Student: How does a binder grip a site made mostly of loops, where aromatic rings and prolines lie among charged side chains? The target is a SnoaL-like domain-containing protein from Actinomycetes.

Target sequence: MSTDAVAVNDPMHEVLRRWQTAFDGHQADAMADLFTPDALFQGFGPETISGRDAVRGYYEAVPDYRRAHLGDVHGYRIGEHVAGGFADVTFRDPTGWEAPVHLSLVLQHEGGGWRIRQYHVSRIVTDH

Starting minibinder, 90 residues: MNEKLRRKVKIISELLMELQFQSSSAYKKFRSENSDEIDEIMELAESGSDEDDDKLKYLIERIKDKFRKLRKKLPRKLQRIVKRYLKKLD

Predicted starting complex, target first:
Amino acid sequence: MSTDAVAVNDPMHEVLRRWQTAFDGHQADAMADLFTPDALFQGFGPETISGRDAVRGYYEAVPDYRRAHLGDVHGYRIGEHVAGGFADVTFRDPTGWEAPVHLSLVLQHEGGGWRIRQYHVSRIVTDH
Amino acid sequence: MNEKLRRKVKIISELLMELQFQSSSAYKKFRSENSDEIDEIMELAESGSDEDDDKLKYLIERIKDKFRKLRKKLPRKLQRIVKRYLKKLD
Repeated sequence: MSTDAVAVNDPMHEVLRRWQTAFDGHQADAMADLFTPDALFQGFGPETISGRDAVRGYYEAVPDYRRAHLGDVHGYRIGEHVAGGFADVTFRDPTGWEAPVHLSLVLQHEGGGWRIRQYHVSRIVTDH
Repeated sequence: MNEKLRRKVKIISELLMELQFQSSSAYKKFRSENSDEIDEIMELAESGSDEDDDKLKYLIERIKDKFRKLRKKLPRKLQRIVKRYLKKLD
């Protein structure tokens, strides 16, 4: 059943909601499934990694006590199959440590869903 | 958990993240080798109870020693970074 009451979701918000749920649940397999098979990824480490296996390995190394808080989201679409944007994300540890970042995504529509084609975080650093 | 310990546990998180930013491989190895102690520090920090302050002090000193040992094996740039954070834990 299809209705107009099923709002057309912004691809950025849809993907980020799934991303946050998987991140906070420490589900590395679910995290990897959010990405296209050929995705490019730059997290906190210095390397560019590629593909679902590398992404899974990255999220396996993220400590299970870390959480992600989503802030503002700025999205765009380019045709029917490409979307992307920026999101404010703050990673937090139980110690009170925080890492606010600008998260940049490129999204690709594949077989009934949006997946992450490119992922990059840039740390927001305030001088003090 | 007293204020001095609150500052130290936050510094431990910050050092771990700086290590990851500078060297993914060094971070992964350190986390793997010390996961039990790091997880216990995080559990005590989340609790925030004063009852475990002596245990937390002990764990912090143990993790400091592990960072000192790691520092000797790192490139010079990373050695300076780790030294700076270790000073903050004193």

Tutor: The binder's helix 1 lies against target Phe44, Thr95 and Trp97, while helix 2 meets target Ala61, Tyr65 and Pro94. Every structure and outcome here is a prediction, with no measurement behind it.

Student: Binder Phe21, in helix 1, grazes target Phe44, Gly45 and Pro46. Does Phe21→Val improve recognition?

Tutor: Yes, predicted recognition improves greatly, and this candidate becomes the reference, the design that swaps are made on and judged against. Val21 packs against target Phe44, and binder Tyr27 gains target Ala61. The smaller side chain probably lets the helices settle better.

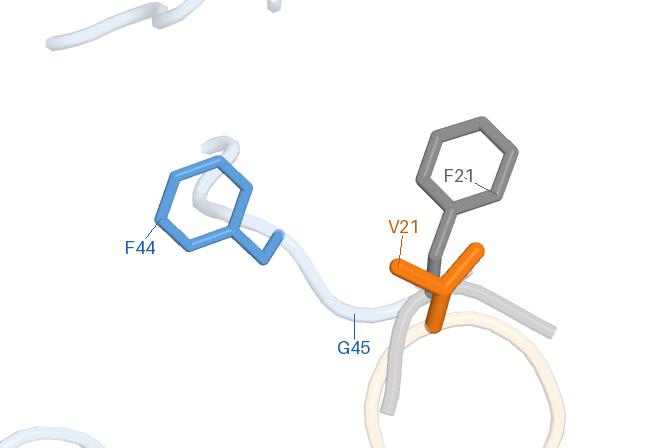
Phe21→Val beside target Phe44 and Gly45, with the old side chain gray, the new one orange and target residues blue. These views use one predicted model apiece and draw its polar contacts as dashes; the description keeps to bonds found in a majority of the models.

Student: In helix 1, Glu14 hydrogen-bonds to target Trp97 and forms a salt bridge with Arg123, while Leu16 brushes target Tyr65. Verdict on Glu14→Ile with Leu16→Tyr?

Tutor: Strongly detrimental, as modelled. No reliable pose emerges. Losing the glutamate's polar bonds could matter, but so could the tyrosine's bulk.

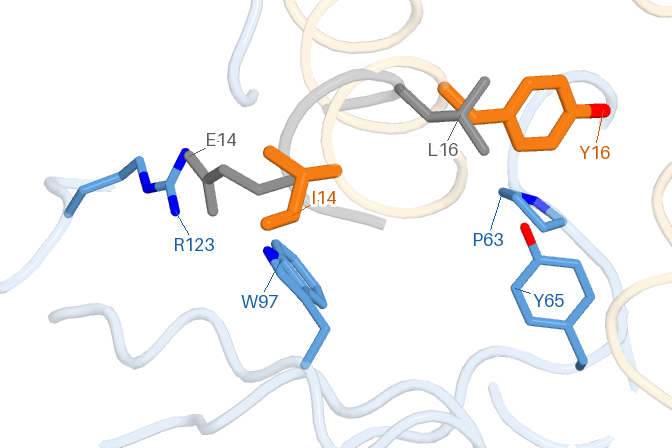
Glu14→Ile and Leu16→Tyr with target Pro63, Tyr65, Trp97 and Arg123.

Student: Met42, in helix 2, rests against target Tyr65, Pro94 and Thr95. Characterise the effect of Met42→His.

Tutor: Unfavourable: predicted binding suffers badly. His42 hydrogen-bonds to target Tyr65 but leaves Pro94 and Thr95, and neighbouring packing loosens. Flexible methionine seems to span this patch better.

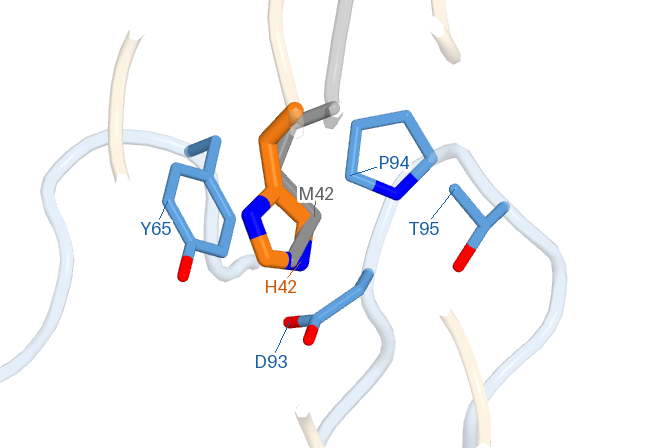
Met42→His with target Tyr65, Asp93, Pro94 and Thr95.

Student: Gln20, in helix 1, skims target Phe44, Tyr58, Arg66 and their neighbours. Does Gln20→Glu improve recognition?

Tutor: No, predicted recognition worsens sharply, with no dependable pose. A partly buried charge may be costly, though such light contacts leave the cause uncertain.

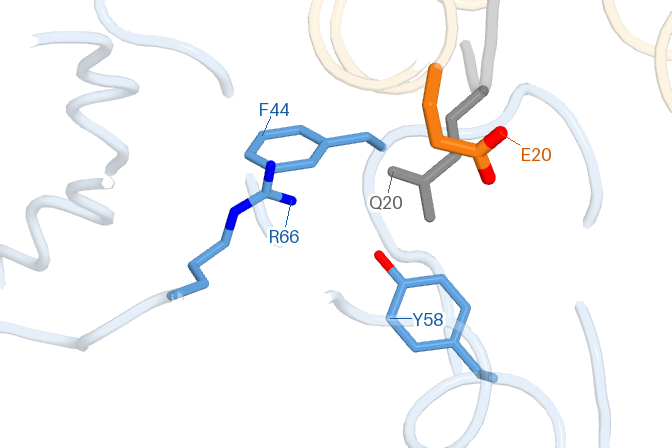
Gln20→Glu with target Phe44, Tyr58 and Arg66.

Student: Verdict on Glu14→Asp with Gln22→Arg? Glu14 holds target Trp97 and Arg123, and Gln22, also in helix 1, just reaches target Pro46.

Tutor: Very detrimental in the prediction, which cannot place the binder with confidence. Aspartate may be too short for those partners, but either swap could be responsible.

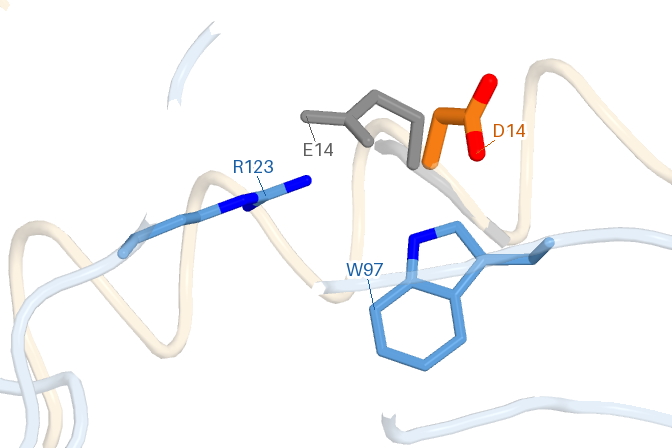
Glu14→Asp with target Trp97 and Arg123.

Student: Characterise Gln22→Gly alone, at that same light contact with target Pro46.

Tutor: Unfavourable: computed binding falls steeply, and no pose is trustworthy. So faint a contact hardly explains that; glycine may destabilise the helix.

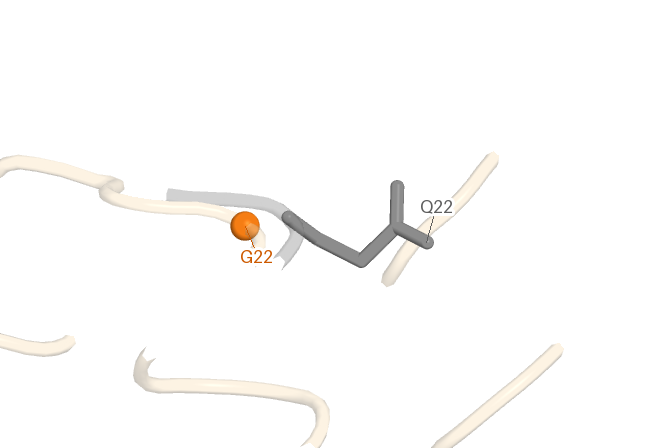
Gln22→Gly laid onto the earlier design's pose, with no target residue near enough to draw.

Student: Met17, in helix 1, contacts target Phe44 and Trp97. In helix 2, Ile38 meets target Tyr65, and Met42 spans target Tyr65, Pro94 and Thr95. Do Met17→Phe, Ile38→Leu and Met42→His improve recognition?

Tutor: No; predicted recognition is about the same, so the reference stands. Phe17 additionally reaches target Ala99 and Arg123, Leu38 nearly loses target Tyr65, and His42 hydrogen-bonds to it. Since His42 alone does poorly, its companions apparently compensate, perhaps through the phenyl ring's wider packing.

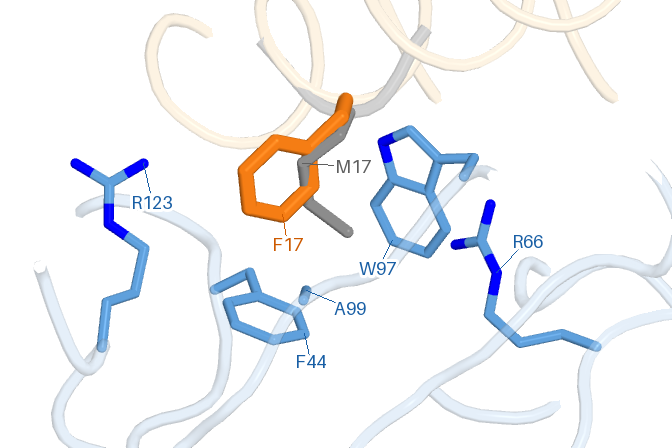
Met17→Phe with target Phe44, Arg66, Trp97, Ala99 and Arg123.

Student: Binder Val21 sits on target Phe44, and Glu46, in helix 2, on target Pro94. Verdict on Val21→Tyr with Glu46→Phe?

Tutor: Predicted to be heavily detrimental. Tyr21 adds target Arg123 and Phe46 adds target Tyr65 and Thr95, yet binder Ser13 loses target Asp93 and Trp97. The rings may prop the binder away from its polar anchor.

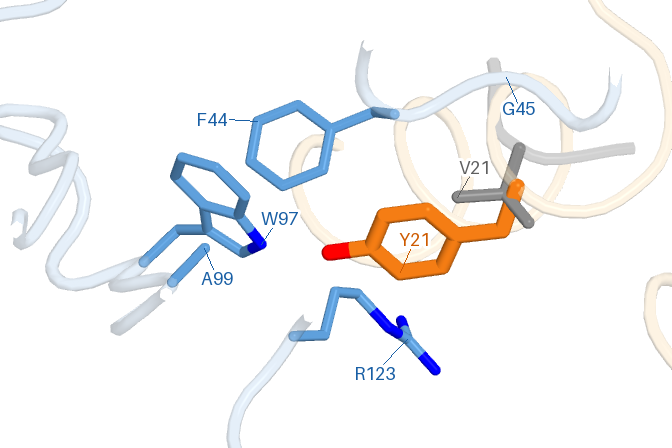
Val21→Tyr with target Phe44, Gly45, Trp97, Ala99 and Arg123.

Student: Characterise Met42→Glu, where methionine covers target Tyr65, Pro94 and Thr95.

Tutor: Unfavourable: modelled binding suffers greatly, and no convincing pose remains. A carboxylate would probably shed water against this largely nonpolar patch with little in return.

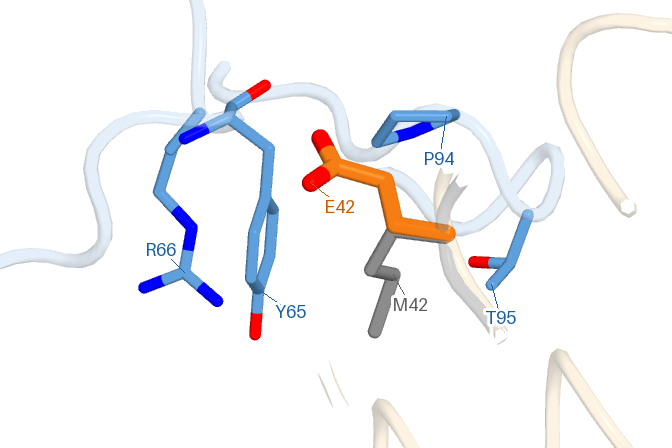
Met42→Glu laid onto the earlier design's pose, with target Tyr65, Arg66, Pro94 and Thr95.

Student: Binder Met17 touches target Phe44 and Trp97, and Glu46 touches target Pro94. Does Met17→Gln with Glu46→Lys improve recognition?

Tutor: Yes, predicted recognition improves, and both swaps enter the reference. Gln17 keeps target Trp97 and hydrogen-bonds to Arg66, while Lys46 only grazes target Pro94. Contacts with target Ala61 and Pro63 disappear. This candidate alone cannot show which swap helps.

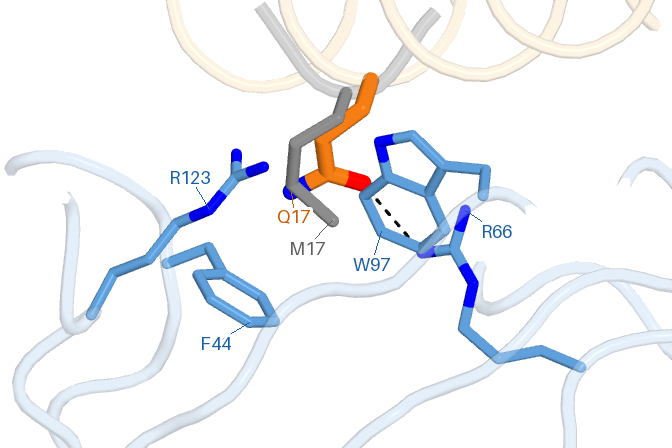
Met17→Gln with target Phe44, Arg66, Trp97 and Arg123.

Student: In helix 1, Val9 leans on target Thr95, and Gln20 now brushes target Ala61 and Arg66. Verdict on Val9→Tyr with Gln20→Tyr?

Tutor: Severely detrimental by prediction, without a credible pose. Either ring might crowd the interface.

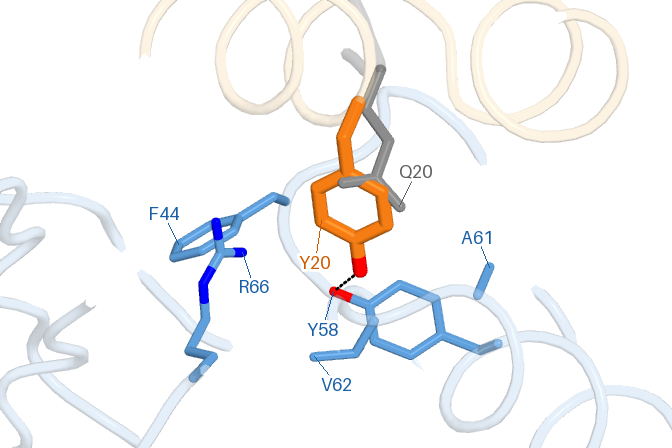
Gln20→Tyr with target Phe44, Tyr58, Ala61, Val62 and Arg66.

Student: Lys10, in helix 1, lies against target Gly96, and Ile38 against target Tyr65. Characterise Lys10→Leu with Ile38→Leu.

Tutor: Unfavourable: expected binding drops a long way. Leu10 shifts to target Trp97 and Leu38 has no lasting contact, although helix 2 gains target Ala61 and Pro63. Leucine's shape may suit target Tyr65 poorly, but neither swap is isolated.

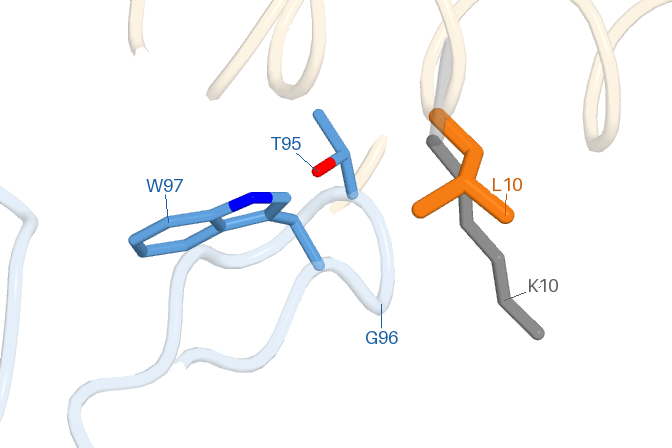
Lys10→Leu with target Thr95, Gly96 and Trp97.

Student: Binder Val9 meets target Thr95, while Gln17 engages target Arg66 and Trp97. Do Val9→Ala and Gln17→Ala improve recognition?

Tutor: No; computed recognition is essentially unaffected, and the reference stays. Ala9 still reaches target Thr95, and Ala17 target Trp97. The bond to target Arg66 seems dispensable, or is offset by one from binder Ser24 to target Glu47.

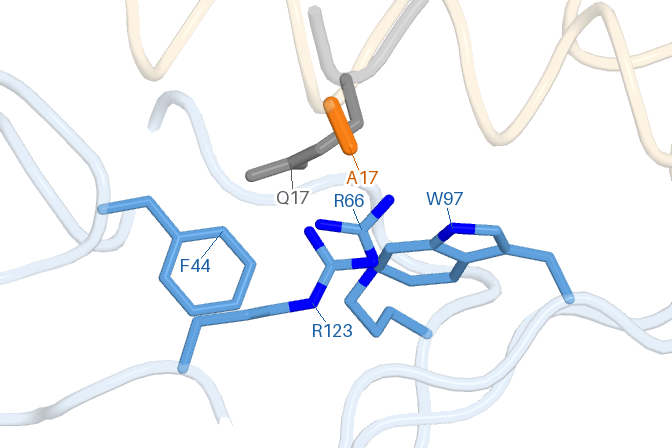
Gln17→Ala with target Phe44, Arg66, Trp97 and Arg123.

Student: In helix 2, Lys28 skims target Ala61, and Met42 covers target Tyr65, Pro94 and Thr95. Verdict on Lys28→Leu with Met42→Tyr?

Tutor: Strongly detrimental, as predicted binding goes, and the pose is unresolved. A rigid ring may not fit where methionine does, though Leu28 could share the blame.

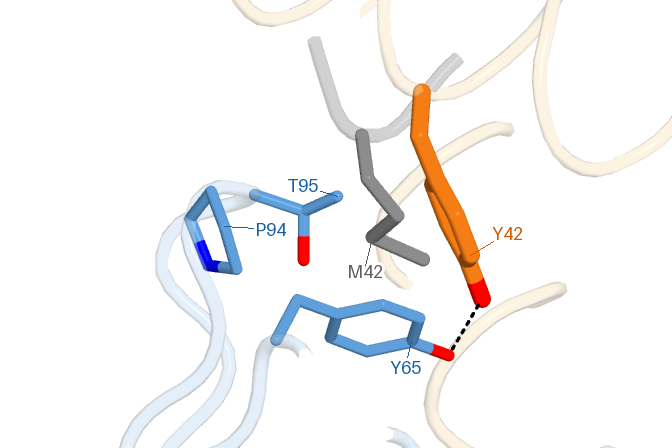
Met42→Tyr with target Tyr65, Pro94 and Thr95.

Student: Characterise the reversal Gln17→Met, replacing the glutamine that meets target Arg66 and Trp97.

Tutor: Neutral: predicted binding is about unaltered, so the reference keeps Gln17. Methionine trades target Arg66 for Phe44. That suggests the earlier gain owes more to Glu46→Lys, for reasons the contacts don't reveal.

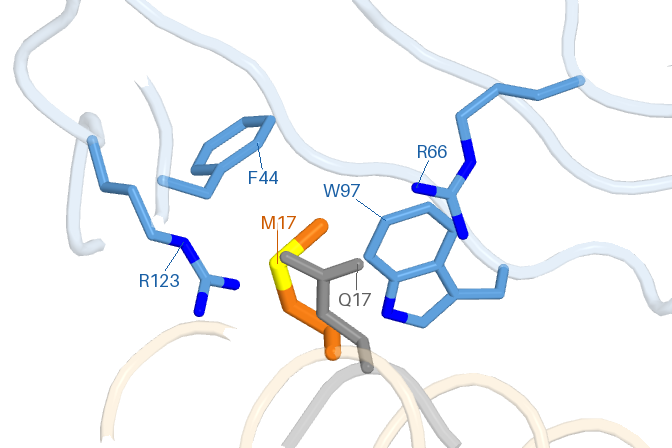
Gln17→Met with target Phe44, Arg66, Trp97 and Arg123.

Student: Binder Gln20 grazes target Ala61 and Arg66, Met42 covers the patch by target Tyr65, and Ala45, in helix 2, touches target Thr95. Do Gln20→Glu, Met42→His and Ala45→Val improve recognition?

Tutor: No, modelled recognition is far worse, with no reliable pose. The first two swaps each do harm alone, so this says little about valine.

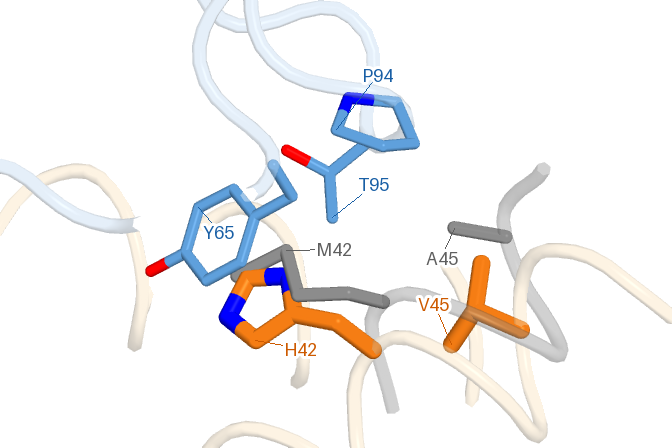
Met42→His and Ala45→Val with target Tyr65, Pro94 and Thr95.

Student: Arg6, in helix 1, brushes target Thr95. In helix 2, Asp39 lies near the like-charged target Asp64, and Ala45 rests on target Thr95. Verdict on Arg6→Pro, Asp39→Pro and Ala45→Phe?

Tutor: Highly detrimental in the prediction. Phe45 contacts target Pro94 and Thr95, neither new proline holds a contact, and binder Ser13 loses packing. Prolines may distort the helices, or the ring may be too large.

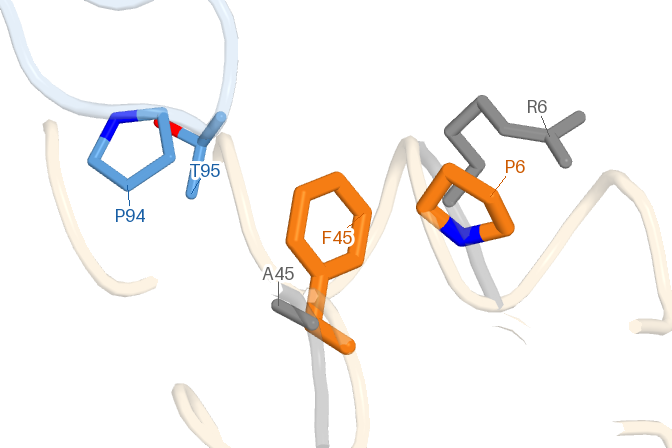
Ala45→Phe and Arg6→Pro by target Pro94 and Thr95, with the old binder laid onto the new pose.

Student: Glu3, early in helix 1, has no stable target contact, while binder Val9 and Ala45 both touch target Thr95. Characterise Glu3→Pro, Val9→Ala and Ala45→Val.

Tutor: Favourable: predicted binding improves, and this candidate becomes the reference. Pro3 stays off the target, Ala9 eases away from target Thr95, and Val45 packs against it. Binder Lys10 gains target Thr95 and Trp97, although Glu14 loses its polar bonds. Redistributing bulk around the threonine may improve the fit, but no single swap can take the credit.

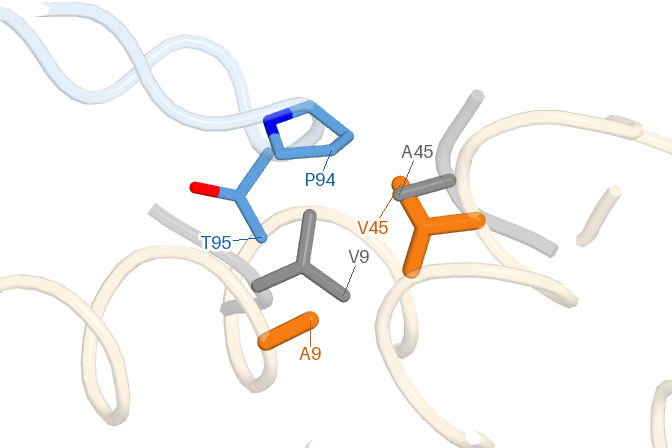
Ala45→Val and Val9→Ala with target Pro94 and Thr95.

Student: Which design is best overall?

Tutor: That one, carrying Glu3→Pro, Val9→Ala, Met17→Gln, Phe21→Val, Ala45→Val and Glu46→Lys. It is predicted to bind far better than the start, with a confidently modelled interface.

Its sequence: MNPKLRRKAKIISELLQELQVQSSSAYKKFRSENSDEIDEIMELVKSGSDEDDDKLKYLIERIKDKFRKLRKKLPRKLQRIVKRYLKKLD

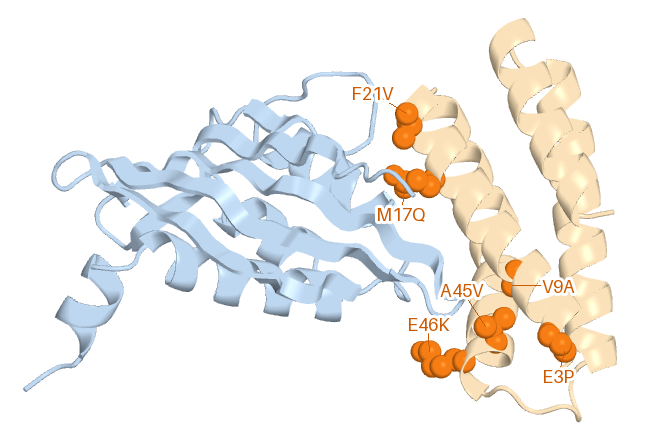
The final complex, with the target pale blue, the binder pale orange and side chains that differ from the start as orange spheres.

Student: So what does this target want from a binder?

Tutor: The predictions favour a grip on the target's Asp93 to Trp97 stretch from both helices. Binder Ser13 supplies a small hydrogen-bonding group for target Asp93 and Thr95, while binder Lys10, Glu14 and Gln17 lie against target Trp97. Binder Ile38, Met42 and Val45 give nonpolar cover to target Tyr65, Pro94 and Thr95. Further along, binder Ser24 hydrogen-bonds to target Glu47, and binder Tyr27 to the backbone of target Ala61.

On the binder, they favour compact valine at 21, flexible methionine at 42, glutamine at 20 and 22, and probably lysine at 46, despite nearby target Arg67. Position 17 is tolerant. Avoid glutamate at 20 or 42 and glycine at 22, and be wary of prolines deeper within the helices. Most candidates with added aromatic rings fare poorly, even when those rings touch more of the target.